User: The target is UPF0235 protein A11Q_525 from Pseudobdellovibrionaceae: MKLKVLIQPNAKKSEAIGLHDGAVKIKIKAPPVDGAANEALIAFISKTLSIPKKNVTILHGHTGRNKLLEIDYDANVDDVIRLLCQDR

The starting nanobody, numbered sequentially, is: QVKLQESGGGLVQPGESLTLSCAVSVRIALVKLMGWYRQAPGKQREMVASINDFGSIKYLDSVKGRFTVSRDNTKNTVKLQMNSLKPEDTAIYYCNALVVSGTRLRDYWGQGTQVTVSS

Computed backbone of the complex, before any changes:
């Protein structure tokens, strides 16, 4: 499945906070440098969905805030959004 | 196959309380998100309350302070305590669960239980 995300680095915890222009807005507990935000994003998705990190790939936007993810996950995208946007 | 079974619906007067219960046929550890939805005649189905495997809870704004969702992992159940019921709460209430199996996530629905609050 494919998922559009908009990341916000430098957060105190990683959490999805809703939709913004068709992307899931995700706060990321990581500095906006040298792939740290990308690694924290992959870890957040992996932990929340209970899938291996290798199943989460950034297809586009490695250096930008807007990213397209490929997730090797057999799921309806709306169910994934609903699960991600539940608070921790 | 995952099965959800609701109970506890009924006919009550305004201001009364009901407890809905939802039994899940799989180990609760596989359930990522559980929730209650309701649908009144001629209206869209709406989320009433949800609880995830971390214990995070969300409520529909119109039920906050009146309804309480809880998850009993030892009994494989989710409950919805509905206090101070209003005629506007009249609907069929559905239990929903997102269940993980490997890299597969699926949602499951109960058949629903009718809640009627007399006007």
């Amino acid at each position: 499945m494919k998922l559009k995300v908009l990341i916000q680095p430098n957060a105190k915890k990683s959490e999805a906070i809703g939709l913004h222009d068709g992307a899931v807005k995700i706060k990321i507990k990581a500095p906006p440098v040298d792939g740290a935000a990308n690694e924290a994003l992959i870890a957040f998705i992996s932990k929340t969905l209970s899938i291996p990190k290798k199943n989460v790939t950034i297809l586009h936007g490695h250096t930008g805030r807007n990213k397209l993810l490929e997730i090797d996950y057999d799921a309806n995208v709306d169910d994934v959004i609903r699960l991600l946007c539940q608070d921790r | 196959q995952v099965k959800l079974q609701e109970s506890g619906g009924g006919l009550v007067q305004p201001g009364e309380s009901l407890t809905l219960s939802c039994a899940v046929s799989v180990r609760i550890a596989l359930v990522k998100l559980m929730g209650w939805y309701r649908q009144a005649p001629g209206k869209q189905r709406e989320m009433v309350a949800s609880i995830n495997d971390f214990g995070s809870i969300k409520y529909l704004d119109s039920v906050k302070g009146r309804f309480t969702v809880s998850r009993d992992n030892t009994k494989n159940t989710v409950k919805l305590q509905m206090n101070s019921l209003k005629p506007e709460d009249t609907a069929i209430y559905y239990c929903n669960a997102l269940v993980v199996s490997g890299t597969r996530l699926r949602d499951y629905w109960g058949q629903g239980t009718q809640v009627t609050v007399s006007s």

Expert: All structures and binding changes here are computed predictions, not laboratory measurements.

User: What does S56T/T103I do to the nanobody?

Expert: It is predicted to strengthen binding and becomes the incumbent, the design that subsequent substitutions build on. In CDR3, residue 103 shifts its packing from target I51 to Y73 while keeping its backbone hydrogen bond with D74. In CDR2, residue 56 gives up target D87 and R88 and settles against Q86. Neither substitution can be credited alone.

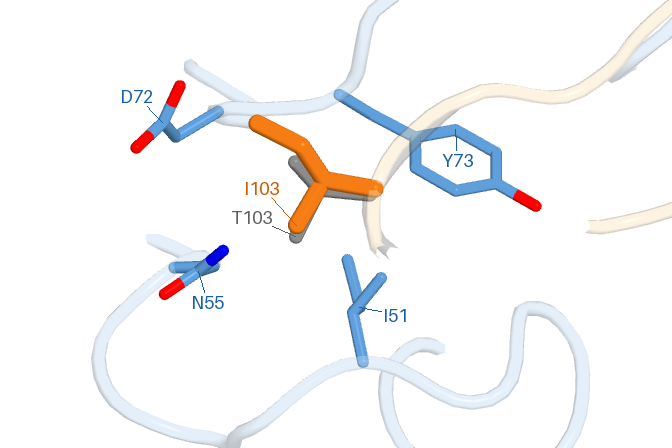
T103I near target I51, N55, D72 and Y73, with the old side chain gray, the new orange and target residues blue. Throughout, dashed lines are the polar contacts of just the one model drawn; the discussion ignores those that don't recur across predictions.

User: What about L33M/L98E?

Expert: This variant is predicted to bind far more weakly. Between them, the two leucines cover target D79, R82, L83 and Q86. The variant cannot be placed reliably, so its contacts are unknown, though glutamate might be repelled by D79.

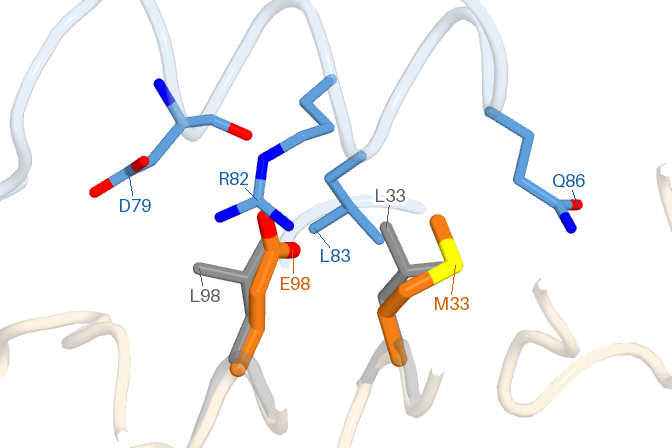
L33M/L98E superimposed on the incumbent's pose, with target D79, R82, L83 and Q86.

User: And G102S/L105Y in CDR3?

Expert: It is a much poorer predicted binder. G102 only grazes target S50, whereas L105 nestles against target Y73, A75 and D79 and pairs its backbone with D74. Tyrosine may be too bulky there, but no dependable binding geometry emerges to confirm that.

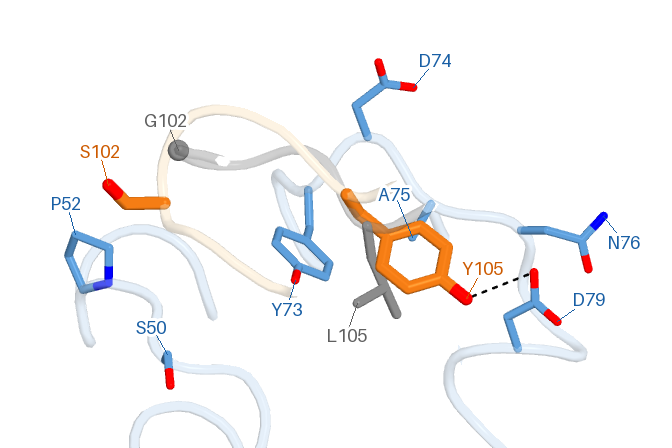
G102S/L105Y near target S50, Y73, D74, A75 and D79.

User: How does K32H/S50T fare?

Expert: It greatly underperforms in silico. In CDR1, K32 hydrogen-bonds to target S50 and the T48 backbone and rests against L83; histidine keeps only the L83 contact. At binder position 50, threonine still bonds to target Q86. Losing lysine's bonds therefore seems the likelier cause, although the pair does not isolate it.

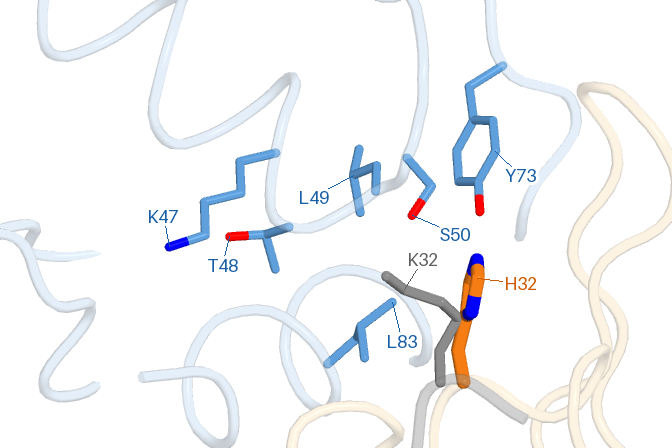
K32H beside target T48, L49, S50 and L83.

User: What happens with V100Q?

Expert: It is predicted to bind more tightly and becomes the incumbent. This CDR3 valine scarcely reaches target L49 and Y73. Glutamine lies against Y73 and hydrogen-bonds to it and to the target backbone at L49 and S50. Its longer, amide-tipped side chain apparently satisfies polar groups that valine cannot.

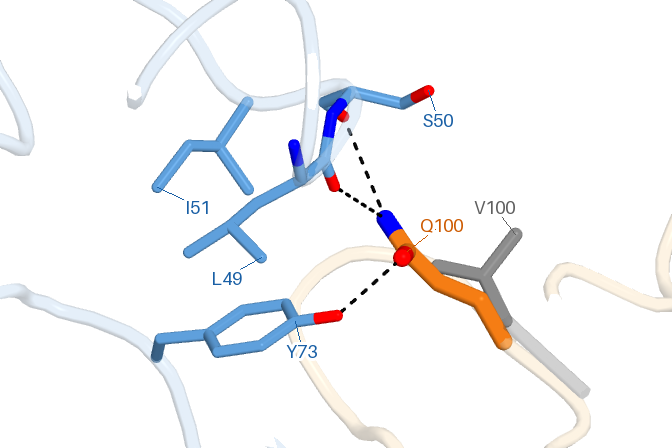
V100Q with target L49, S50, I51 and Y73.

User: And Q100G?

Expert: Predicted binding weakens, so Q100 stays. Glycine makes no lasting contact, forfeiting the bonds to target L49, S50 and Y73. This supports the idea that the amide's reach matters.

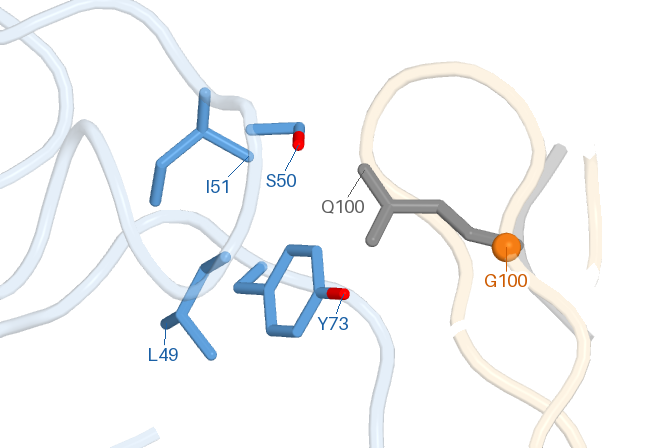
Q100G with target L49, S50, I51 and Y73.

User: What does N52E/T56S do in CDR2?

Expert: It underperforms the incumbent in silico. E52 still touches target Q86 but lacks asparagine's hydrogen bond, perhaps because a carboxylate cannot donate one. Residue 56 trades its backbone bond to Q86 for a bond to target D87. Either loss could matter.

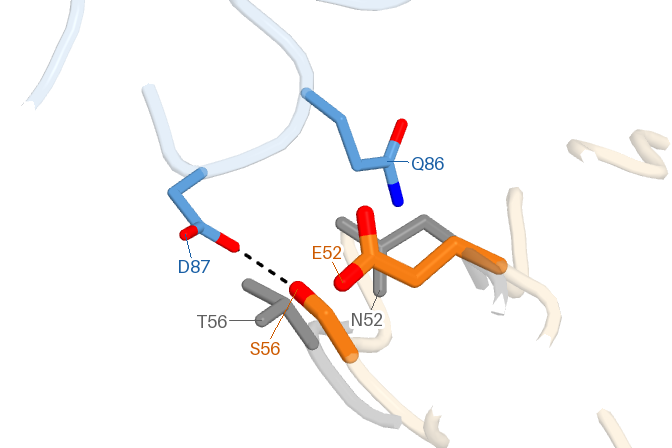
N52E/T56S near target Q86 and D87.

User: How about R104W?

Expert: It is a poorer predicted binder. Both side chains lie against target D74 from CDR3, so the direct contacts do not explain it. Removing a positive charge near that aspartate may contribute, as may the packing lost between binder K32 and target L49, and binder I103 and target D72.

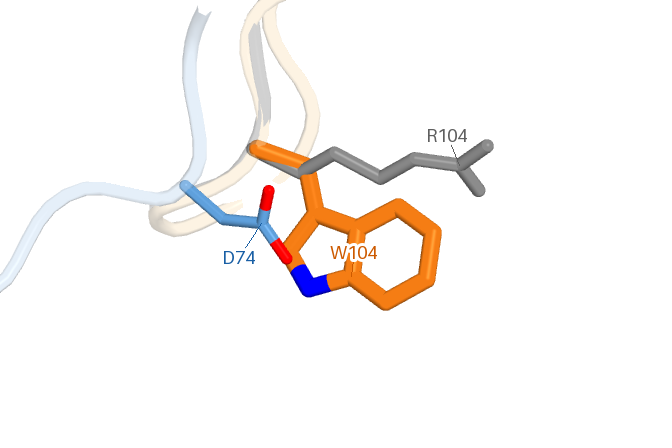
R104W beside target D74.

User: And L98S?

Expert: It is predicted to weaken binding. From CDR3, leucine packs against target D79, R82 and L83, while serine holds no stable contact. It is probably too small and polar to cover this helical surface.

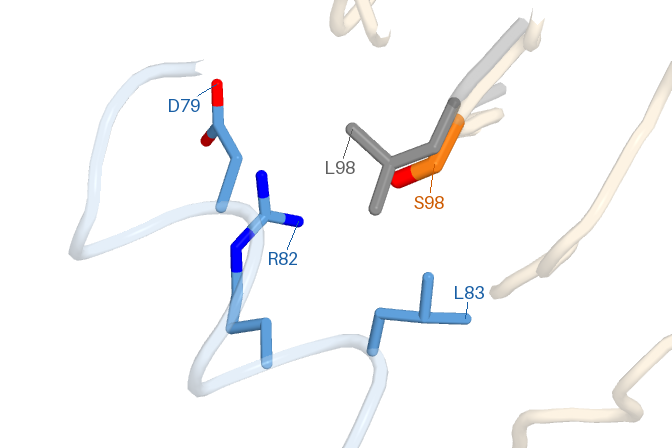
L98S with target D79, R82 and L83.

User: What comes of K32W?

Expert: The variant is predicted to bind much more weakly. Lysine bonds to target T48 and S50 while its hydrocarbon stem can lie along L49 and L83. Tryptophan yields no trustworthy arrangement of the complex; its rigid rings plausibly cannot fit where a slender chain does.

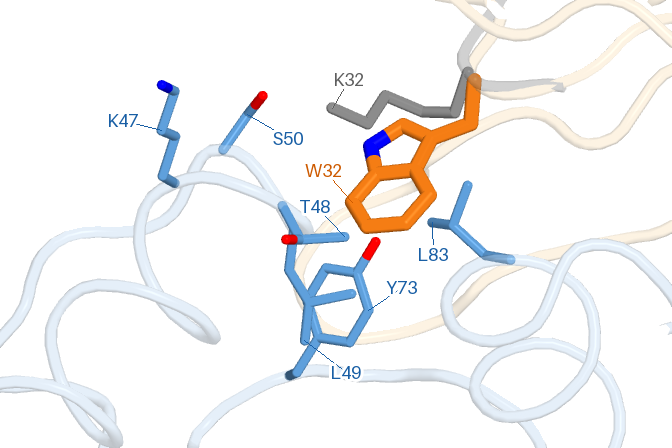
K32W overlaid on the incumbent's pose, near target T48, L49, S50 and L83.

User: What about Q100Y/I103H?

Expert: It underperforms by a wide margin in silico. Y100 still meets target Y73 but makes none of glutamine's hydrogen bonds. H103 merely brushes target D74, losing isoleucine's backbone pairing there and its packing with D72 and Y73. CDR3 loosens at both sites, and their shares cannot be separated.

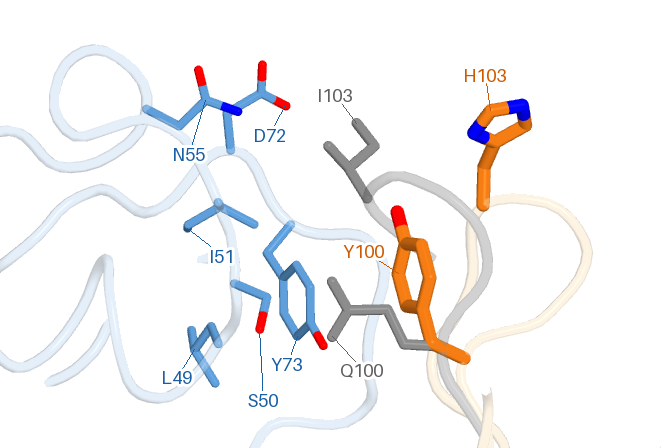
Q100Y/I103H near target L49, S50, D72 and Y73.

User: And S50E on the binder?

Expert: It is predicted to bind more weakly. Glutamate gains a salt bridge with target R82 but surrenders serine's bonds to target Q86, which also loses its bond from binder N52 and packing from binder K58. The new charge pair apparently does not repay that disruption.

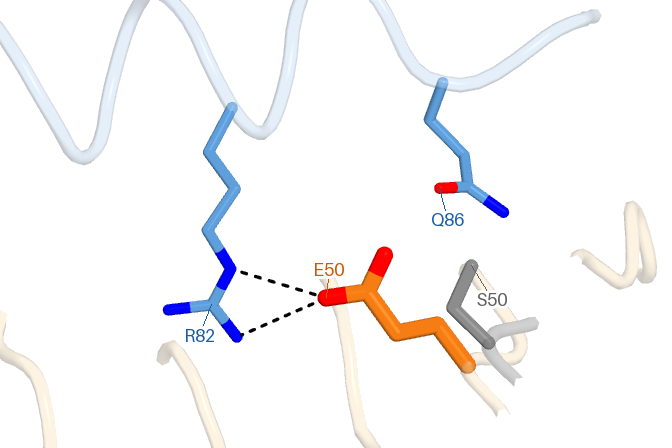
Binder S50E with target R82 and Q86.

User: How does D53S/L98F compare?

Expert: It is a poorer predicted binder than the incumbent. In CDR2, D53 has only a glancing contact with target S50, and serine has no persistent one. F98 retains target D79 and R82 but loses L83, while binder L105 shifts from D79 to L83. The ring may fit less well than leucine, but D53S could also contribute.

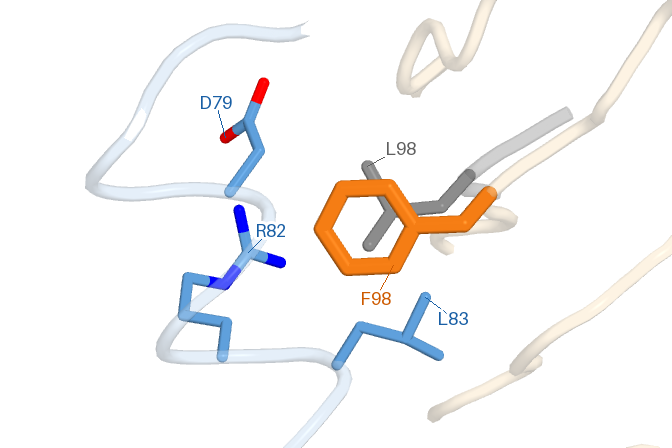
L98F with target D79, R82 and L83.

User: What does T56Q do?

Expert: Predicted binding is essentially unchanged, and T56 stays. Both residues bond to target Q86 through their own backbone, which probably explains the tolerance.

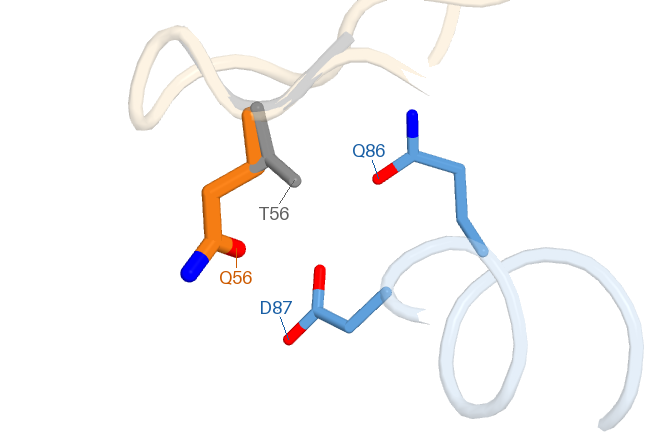
T56Q near target Q86 and D87.

User: And K32N?

Expert: It is predicted to weaken binding sharply. Asparagine loses lysine's contacts with target T48, L49 and S50 and hardly reaches L83. Bonds from CDR2 to target Q86 also drop away. Polarity alone seems insufficient without lysine's length or charge.

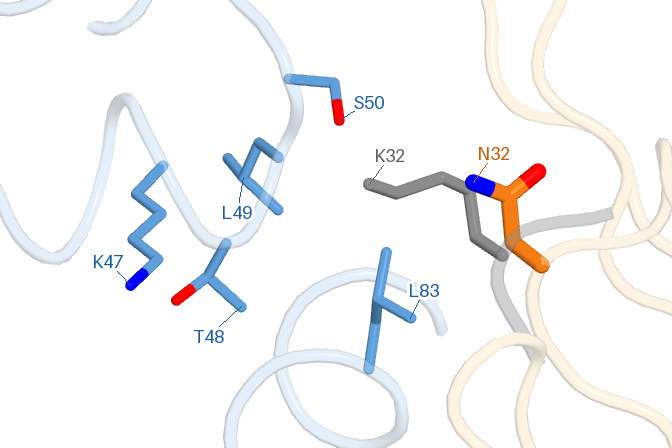
K32N beside target T48, L49, S50 and L83.

User: How does S50T/D107E fare?

Expert: It performs about the same in silico, so the incumbent stands. T50 preserves serine's bonds to target Q86. In CDR3, E107, like aspartate, forms a salt bridge with target R82 while sitting near the like-charged D79. Conserving the chemistry appears to conserve these interactions, which also points toward histidine as the problem in K32H/S50T.

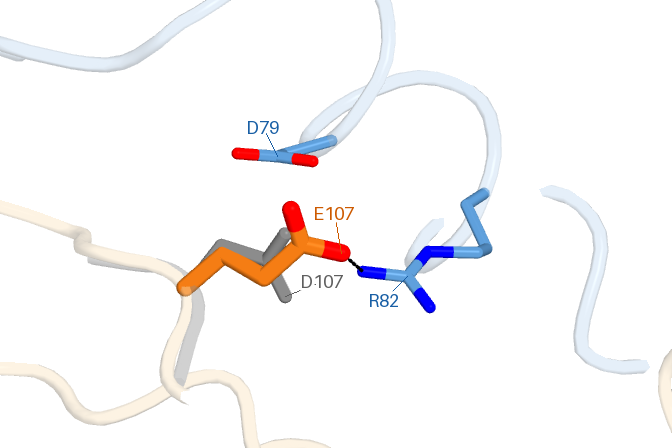
D107E with target D79 and R82.

User: Which design is best overall?

Expert: S56T/V100Q/T103I is a far better predicted binder than the start, with a confidently modelled interface: QVKLQESGGGLVQPGESLTLSCAVSVRIALVKLMGWYRQAPGKQREMVASINDFGTIKYLDSVKGRFTVSRDNTKNTVKLQMNSLKPEDTAIYYCNALVQSGIRLRDYWGQGTQVTVSS

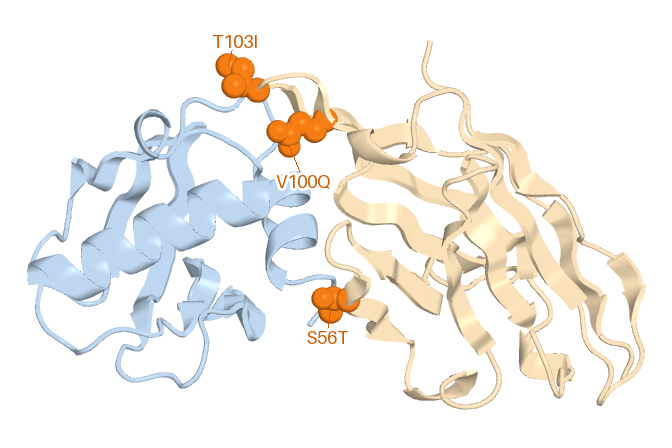
The final complex, with the target pale blue, the binder pale orange and the S56T/V100Q/T103I side chains as orange spheres.

User: What does this target want from a binder?

Expert: The predictions favor long, polar-tipped side chains, K32 and Q100, reaching the target's T48 to S50 stretch. They favor leucines at binder positions 33, 98 and 105 around the target helix bearing D79, R82 and L83, although only L98 is tested alone. CDR3 should keep its backbone pairing with target D74, with I103 against Y73 and arginines at 104 and 106 nearby. In CDR2, a small hydroxyl side chain at 50 and asparagine at 52 suit target Q86, while binder positions 56 and 107 allow some latitude.

The predictions disfavor rings or a shorter side chain at 32, shrinking 98 or 100, tryptophan at 104, and trading the Q86 hydrogen bonds for a salt bridge.